The target is a DUF3859 domain-containing protein from Alteromonadales.

Target sequence: MSKLRMFFEISSYGIYENWDEKSKSLPKIKTFTTNIPTQLEIEFGFILKAKKSKGKRLDWTIFHPDVPDESGETMPPFQGVVYVRNNDWEFYLGDTVWAPIHDKIGDWRMVIACDGKVIAQKTFSLLVEHGDSEIQFWKKEAIRAVLNH

Starting binder: MSLYEELKKNPDLSGDEIVALGLEFLKRLEKEPEITAKEADTVYLLKEPFKELIEKGRVKNEPIVKEALRYIKRLQTRIFKEEREKRERLRQQ

Modelled complex:
């Protein structure tokens, strides 16, 4: 009985290869991980499998760190809608790290909801890269040096 | 030499000297056709320290700080628009 109903599952998550923008295929998984090095153009997210749900509306949300808009205010969570195209369907929800990279460091929670219920979610930790002392200098040392002088 | 390297090698600079070096860096960046990811991070990360220099009275030349903040704002606007356009092109394709 339960196998005759809508079914959703995460089939892969983590770091993906940058895919051909003109391709209709899904990106290829490179590394299964929730720990993401915060590198320019790194592609991260998850692939949802949707079964027996053709035509259902999926609401996705990406909760990002304090990434500012043009005015310097924290942007709202990224949001969108997609409709399930067939009864054995896959959908990629993800993002790409863009410049500046310091404000992408932190937790990225990606959520998909259907009929008001969360059907998939994953939290990725975007980490400070090993040896990136310049960003740490600007965040910690520059402020301290200026204020303590 | 980058702004970061200059400040790290000269730890005893005054607030006025730090802002002067920052302003020189910002003026150079505005003339460049492309801004690197590290330069973009620097532009964004300079804003709060420079605002605090005025608020805490650590500079004698407040007009130079206000000039630097105007450059920061223009560069942030440019960086935001350029990166948004690149990100949208990748997603639309």
């Amino acid at each position: 009985m339960s196998k005759l109903r809508m079914f959703f599952e995460i089939s892969s998550y983590g770091i993906y290869e940058n895919w051909d923008e003109k391709s209709k295929s899904l990106p290829k998984i490179k590394t299964f991980t929730t720990n993401i090095p915060t590198q320019l153009e790194i592609e991260f997210g998850f692939i949802l499998k949707a079964k027996k749900s053709k035509g259902k509306r999926l609401d996705w949300t990406i909760f990002h760190p304090d990434v500012p808009d043009e005015s310097g205010e924290t942007m709202p969570p990224f949001q969108g809608v997609v409709y399930v195209r067939n009864n054995d369907w896959e959908f990629y929800l993800g993002d790409t790290v863009w410049a500046p990279i310091h404000d992408k460091i932190g937790d990225w929670r990606m959520v998909i909801a259907c009929d008001g219920k969360v059907i998939a979610q994953k939290t990725f930790s975007l980490l400070v890269e090993h040896g990136d002392s310049e960003i740490q200098f600007w965040k910690k040392e520059a402020i301290r040096a200026v204020l303590n002088h | 030499m980058s702004l970061y390297e200059e400040l790290k090698k000269n730890p005893d600079l005054s607030g006025d000297e730090i802002v002067a070096l920052g302003l020189e860096f910002l003026k150079r960046l505005e003339k460049e056709p492309e801004i690197t990811a590290k330069e973009a991070d620097t532009v964004y990360l300079l804003k709060e320290p420079f605002k605090e220099l005025i608020e805490k009275g650590r500079v004698k030349n407040e007009p130079i700080v206000k000039e630097a903040l105007r450059y920061i704002k223009r560069l942030q606007t440019r960086i935001f628009k350029e990166e948004r356009e690149k990100r949208e092109r990748l997603r639309q394709q």

All structures and outcomes here are computed rather than measured, with each effect judged by comparing predicted interfaces.

## Mutant 1

Does E52V help or hurt? Neither, according to the prediction. On binder helix 3, Glu52 rests against target Leu147, and valine keeps that contact while adding target Ile143. A nonpolar side chain should suit this patch, but binder Leu13 loses its backbone hydrogen bond to target His149, and the gains and losses may cancel. The starting design remains the parent, the best design so far.

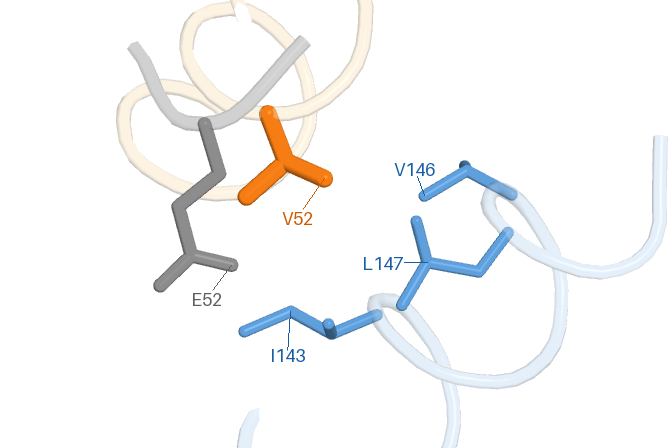
E52V beside target Ile143, Val146 and Leu147, with the old side chain gray, the new one orange and target residues blue. These views use one predicted model apiece and draw its polar contacts as dashes; only those that persist from model to model count as bonds in the text.

## Mutant 2

Does L7P + F80Y + E83F reduce the binder's affinity for the target? Yes, predicted affinity decreases. In the parent, Leu7 on helix 1 meets target Phe137 and Trp138. On binder helix 4, Phe80 lies against target Asp69 and Glu70, while Glu83 touches target Trp98 and hydrogen-bonds to the backbone of target Ala99. The mutant cannot be placed reliably. Proline may disrupt the helix, and phenylalanine cannot replace the hydrogen bond, but no single swap can be blamed.

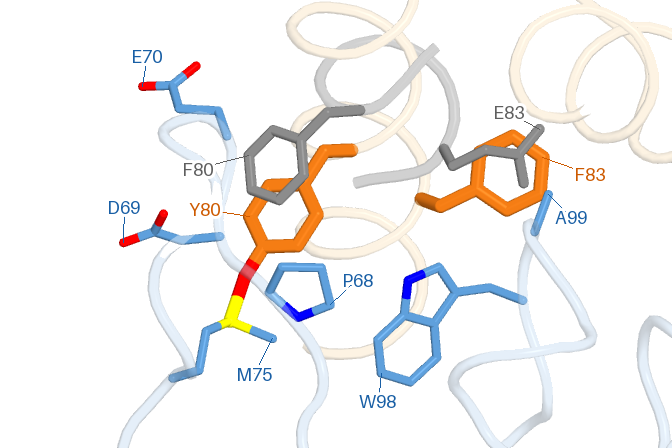
F80Y and E83F near target Asp69, Glu70, Trp98 and Ala99.

## Mutant 3

Can you tell whether L45Y improves or worsens binding? Neither; it looks neutral in the model. Leu45 on binder helix 3 contacts target His102 and Trp138, and tyrosine keeps only the tryptophan. Its ring seems an adequate substitute for leucine's nonpolar surface, but the swap is not kept.

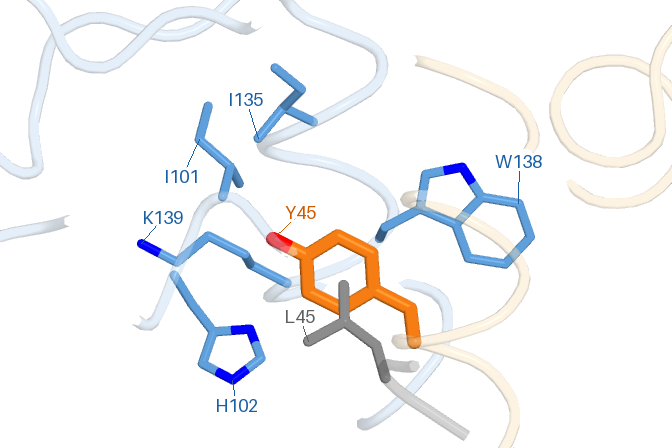
L45Y with target His102, Ile135 and Trp138.

## Mutant 4

After F80N, does the binder bind more or less avidly? Less avidly, the prediction suggests. Binder Phe80 lays its ring against the target loop carrying Asp69 and Glu70, and with asparagine there is no dependable binding arrangement. Although the loop is acidic, it may need a broad packing surface more than a small polar partner.

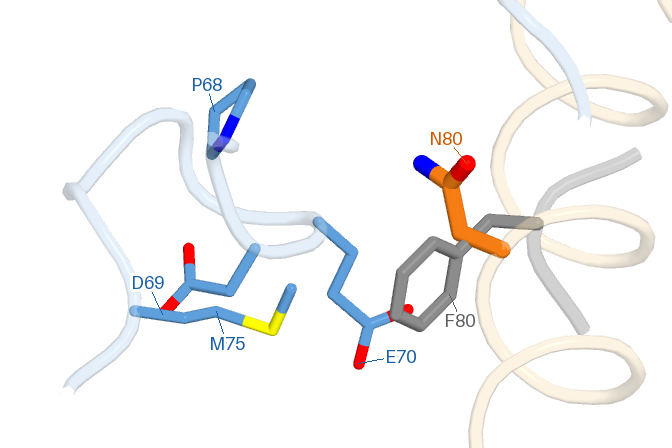
F80N beside target Pro68, Asp69, Glu70 and Met75.

## Mutant 5

Would you say that L46R damages the interface? No, binding is predicted to hold. Leu46 on binder helix 3 touches target Trp138, whereas arginine meets target His102 as the binder shifts. Binder Leu45 also leaves that tryptophan, but helix 4 gains contacts with target Thr96 and Trp98, which may compensate. The parent stays the same.

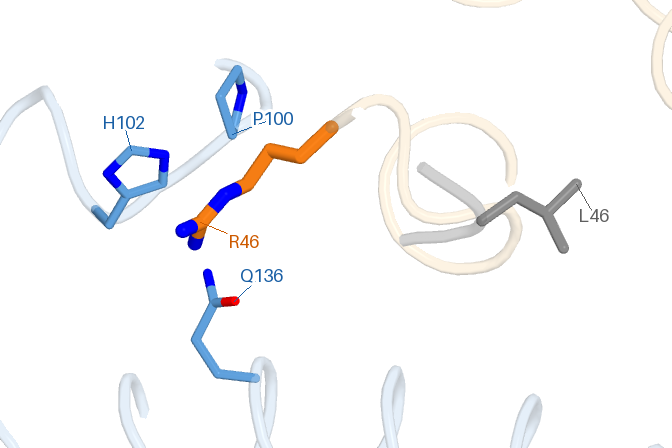
L46R near target Pro100, His102 and Gln136, with the old binder overlaid on the new pose.

## Mutant 6

Does D41A help or hurt? It hurts predicted binding. Asp41 on binder helix 3 sits against target Pro100, Ile101 and Ile135. It hydrogen-bonds to the target backbone at Ile101 and His102, and to the histidine's side chain. Alanine's methyl group can make none of these bonds, which probably explains why the mutant has no trustworthy placement.

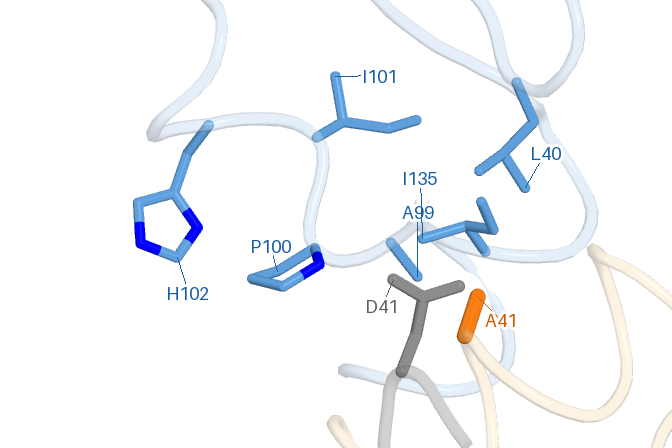
D41A among target Pro100, Ile101, His102 and Ile135.

## Mutant 7

Does K38R + Y44S + F80R reduce affinity for the target? Yes, computed affinity falls sharply. On the parent's helix 3, Lys38 only grazes target Glu134, while Tyr44 covers target Pro100 and His102. The mutant removes both that ring and the binder's Phe80 ring beside target Asp69 and Glu70, and its position becomes uncertain. Lost aromatic packing is a plausible cause, though the swaps' effects cannot be separated.

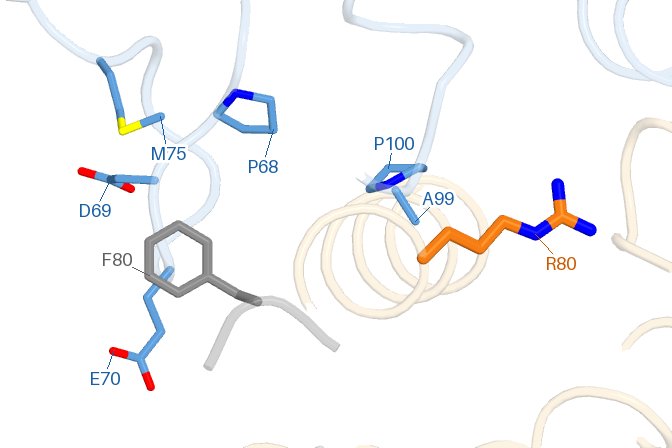
F80R near target Asp69, Glu70 and Met75, with the mutant overlaid on the parent's pose.

## Mutant 8

Can you tell whether K56Y improves or worsens binding? Neither; the modelled effect is neutral. At position 56 on binder helix 3, lysine and tyrosine both lean on target Leu147, so the ring probably just replaces lysine's hydrocarbon stem. Binder Leu13 loses its backbone hydrogen bond to target His149 at no evident cost. The parent keeps its lysine.

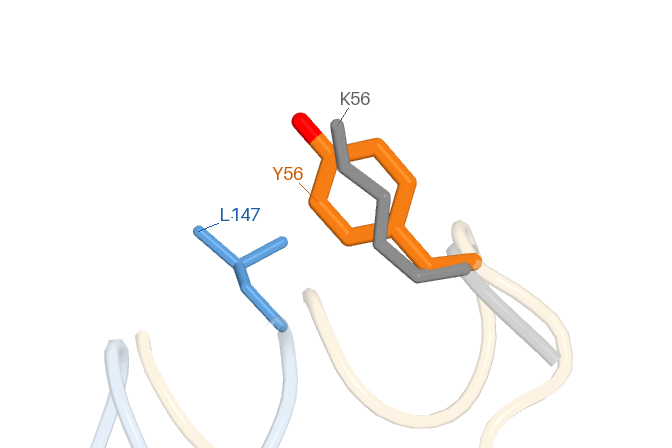
K56Y beside target Leu147, with the old binder overlaid on the new pose.

## Mutant 9

After D41Q, does the binder bind more or less avidly? Far more avidly, by prediction, and this mutant becomes the parent. Glutamine keeps the hydrogen bond to the backbone of target Ile101, gives up those to target His102 and reaches target Leu40.

The binder also shifts: its Thr42 leaves target Trp138 and hydrogen-bonds to target Glu134, which binder Leu45 now touches too. Given alanine's result, the site seems to favor a hydrogen-bonding side chain, and the longer, uncharged one may let the whole helix sit better.

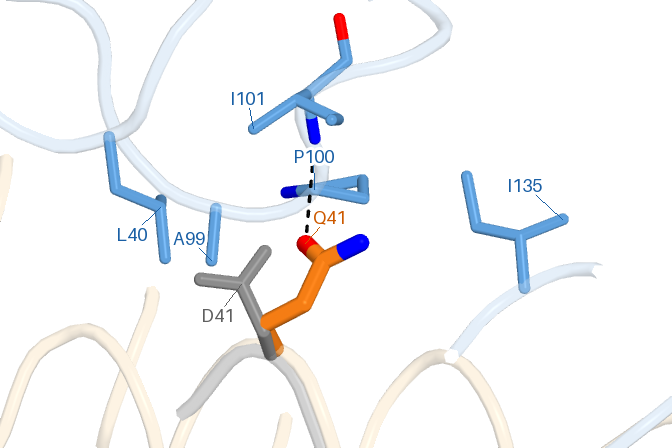
D41Q near target Leu40, Pro100 and Ile101, with the old binder overlaid on the new pose.

## Mutant 10

Would you say that K51E + E52V + R58A damages the interface? No, binding is expected to hold. On binder helix 3, position 51 has no lasting contact before or after, and position 52 goes from brushing target Ala142 to brushing target Val146. In the binder loop that follows, alanine meets target Val146 and His149 as Arg58 does. Little seems to depend on these side chains in this parent, and the swaps are not kept.

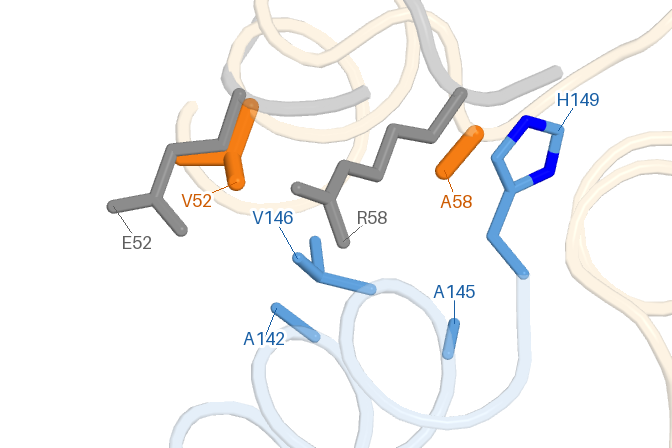
R58A and E52V with target Ala142, Val146 and His149.

## Mutant 11

Does Y4H + G15F + T77K help or hurt? It helps predicted binding, and all three swaps pass into the new parent. On binder helix 1, His4 keeps tyrosine's hydrogen bond to target Ser133 and adds contact with target Trp138. On binder helix 2, Phe15 reaches target Arg144, Ala145 and Asn148, where glycine has no stable contact. On binder helix 4, Lys77 loses threonine's hydrogen bond to target Glu70.

Binder Arg58 now hydrogen-bonds to the backbone of target Ala145 as well. The added phenylalanine surface is a tempting explanation, but no swap is tested alone.

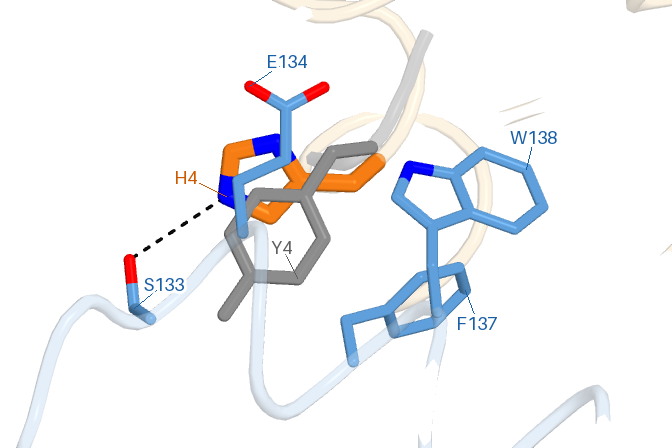
Y4H with target Ser133, Glu134, Phe137 and Trp138.

## Mutant 12

Does R58L reduce the binder's affinity? Yes, modelled affinity decreases. In this parent, Arg58 hydrogen-bonds to the target backbone at Ala145, Val146 and Asn148, around the end of a helix. Leucine's side chain cannot donate such bonds and makes no persistent contact. Alanine may be tolerated in mutant 10 because the arginine it replaces there only packs against the target.

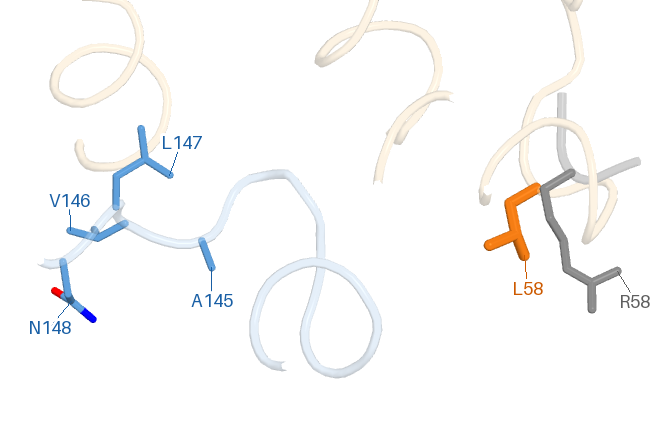
R58L near target Ala145, Val146 and Asn148.

## Mutant 13

Can you tell whether L45K improves or worsens binding? It greatly worsens predicted binding. Binder Leu45 nestles among target Glu134, Ile135 and Trp138, and lysine holds on to none of them. The binder shifts, and its helix 1 loses contacts with target Ser133, Phe137 and Trp138. Since tyrosine is tolerated in the starting design, the likely trouble is placing a charge in a largely nonpolar site.

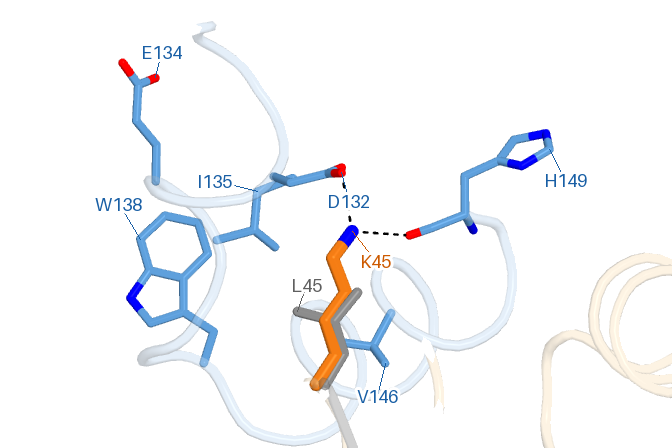
L45K with target Glu134, Ile135 and Trp138.

## Mutant 14

After P49Y, does the binder bind more or less avidly? More avidly in the model, making this the new parent. Pro49 on binder helix 3 touches target Trp138 and Ala142. Tyrosine keeps both and adds packing and a hydrogen bond with target Glu141. A ring with a polar tip seems to suit this mixed surface, despite a few contacts lost elsewhere, and removing proline may also steady the helix.

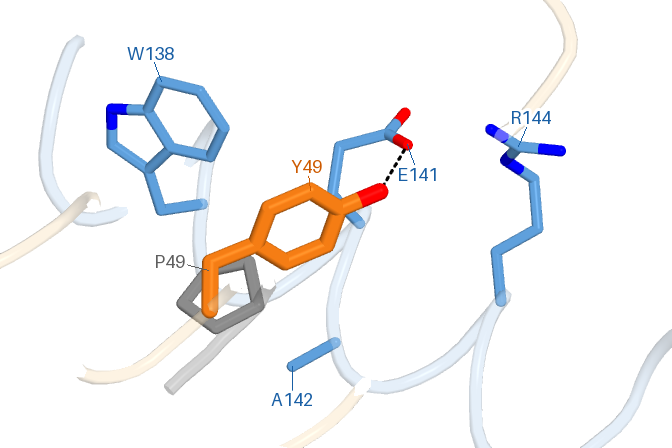
P49Y beside target Trp138, Glu141 and Ala142.

## Mutant 15

Would you say that R58Y damages the interface? Yes, binding is predicted to suffer, so the parent keeps Arg58. Tyrosine lies against target Ala145, Val146 and His149 but makes none of arginine's hydrogen bonds to the backbone. Binder Tyr49 also loses its bond to target Glu141. Packing alone apparently cannot replace the arginine's network.

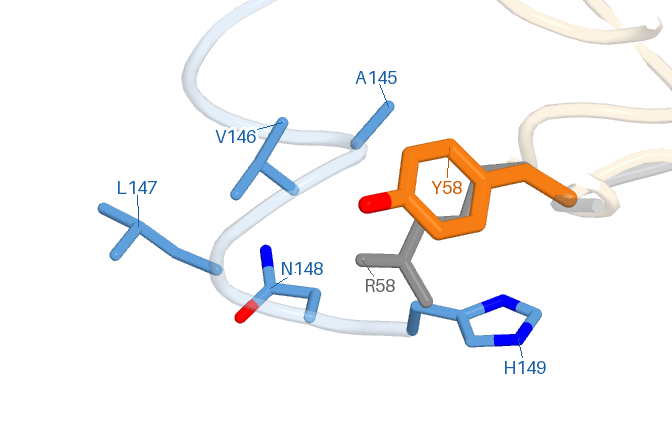
R58Y near target Ala145, Val146, Asn148 and His149.

## The best design

Mutant 14 is the best overall. It carries Y4H + G15F + D41Q + P49Y + T77K, has a confidently modelled interface and is predicted to bind far better than the start.

Its sequence: MSLHEELKKNPDLSFDEIVALGLEFLKRLEKEPEITAKEAQTVYLLKEYFKELIEKGRVKNEPIVKEALRYIKRLQKRIFKEEREKRERLRQQ

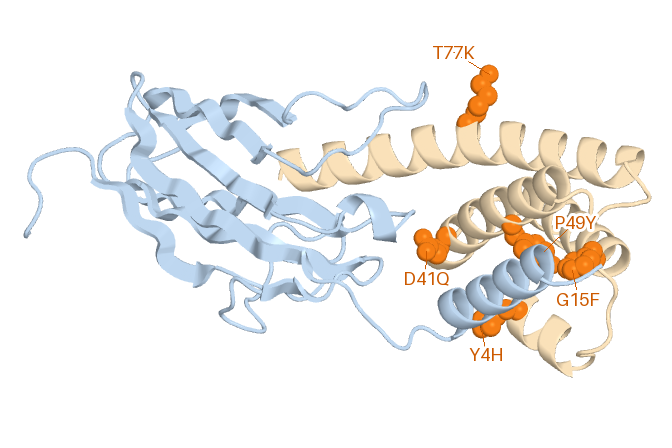
The whole final complex, with the target pale blue, the binder pale orange and side chains that differ from the start as orange spheres.

## What this target wants

The predictions favor nonpolar cover for target Phe137 and Trp138, supplied by binder Leu3, Leu7, Ile18, Leu45 and Leu46. Along the same target helix, they favor a hydrogen-bonding ring at binder position 49 and an arginine at 58 where it can reach the target backbone. Binder His4 and Phe15 also meet this helix, though they are supported only as a set with Lys77.

At binder position 41, glutamine is favored over aspartate or alanine for engaging the target loop at Ile101. An aromatic ring seems worth keeping at binder position 80, against target Asp69 and Glu70, and possibly at 44, against target Pro100.

On the binder, the predictions disfavor lysine at 45, alanine at 41, asparagine at 80, and leucine or tyrosine in place of a hydrogen-bonded Arg58. Proline at 7 is suspect but untested alone, while the swaps tried at 51, 52 and 56 make little difference.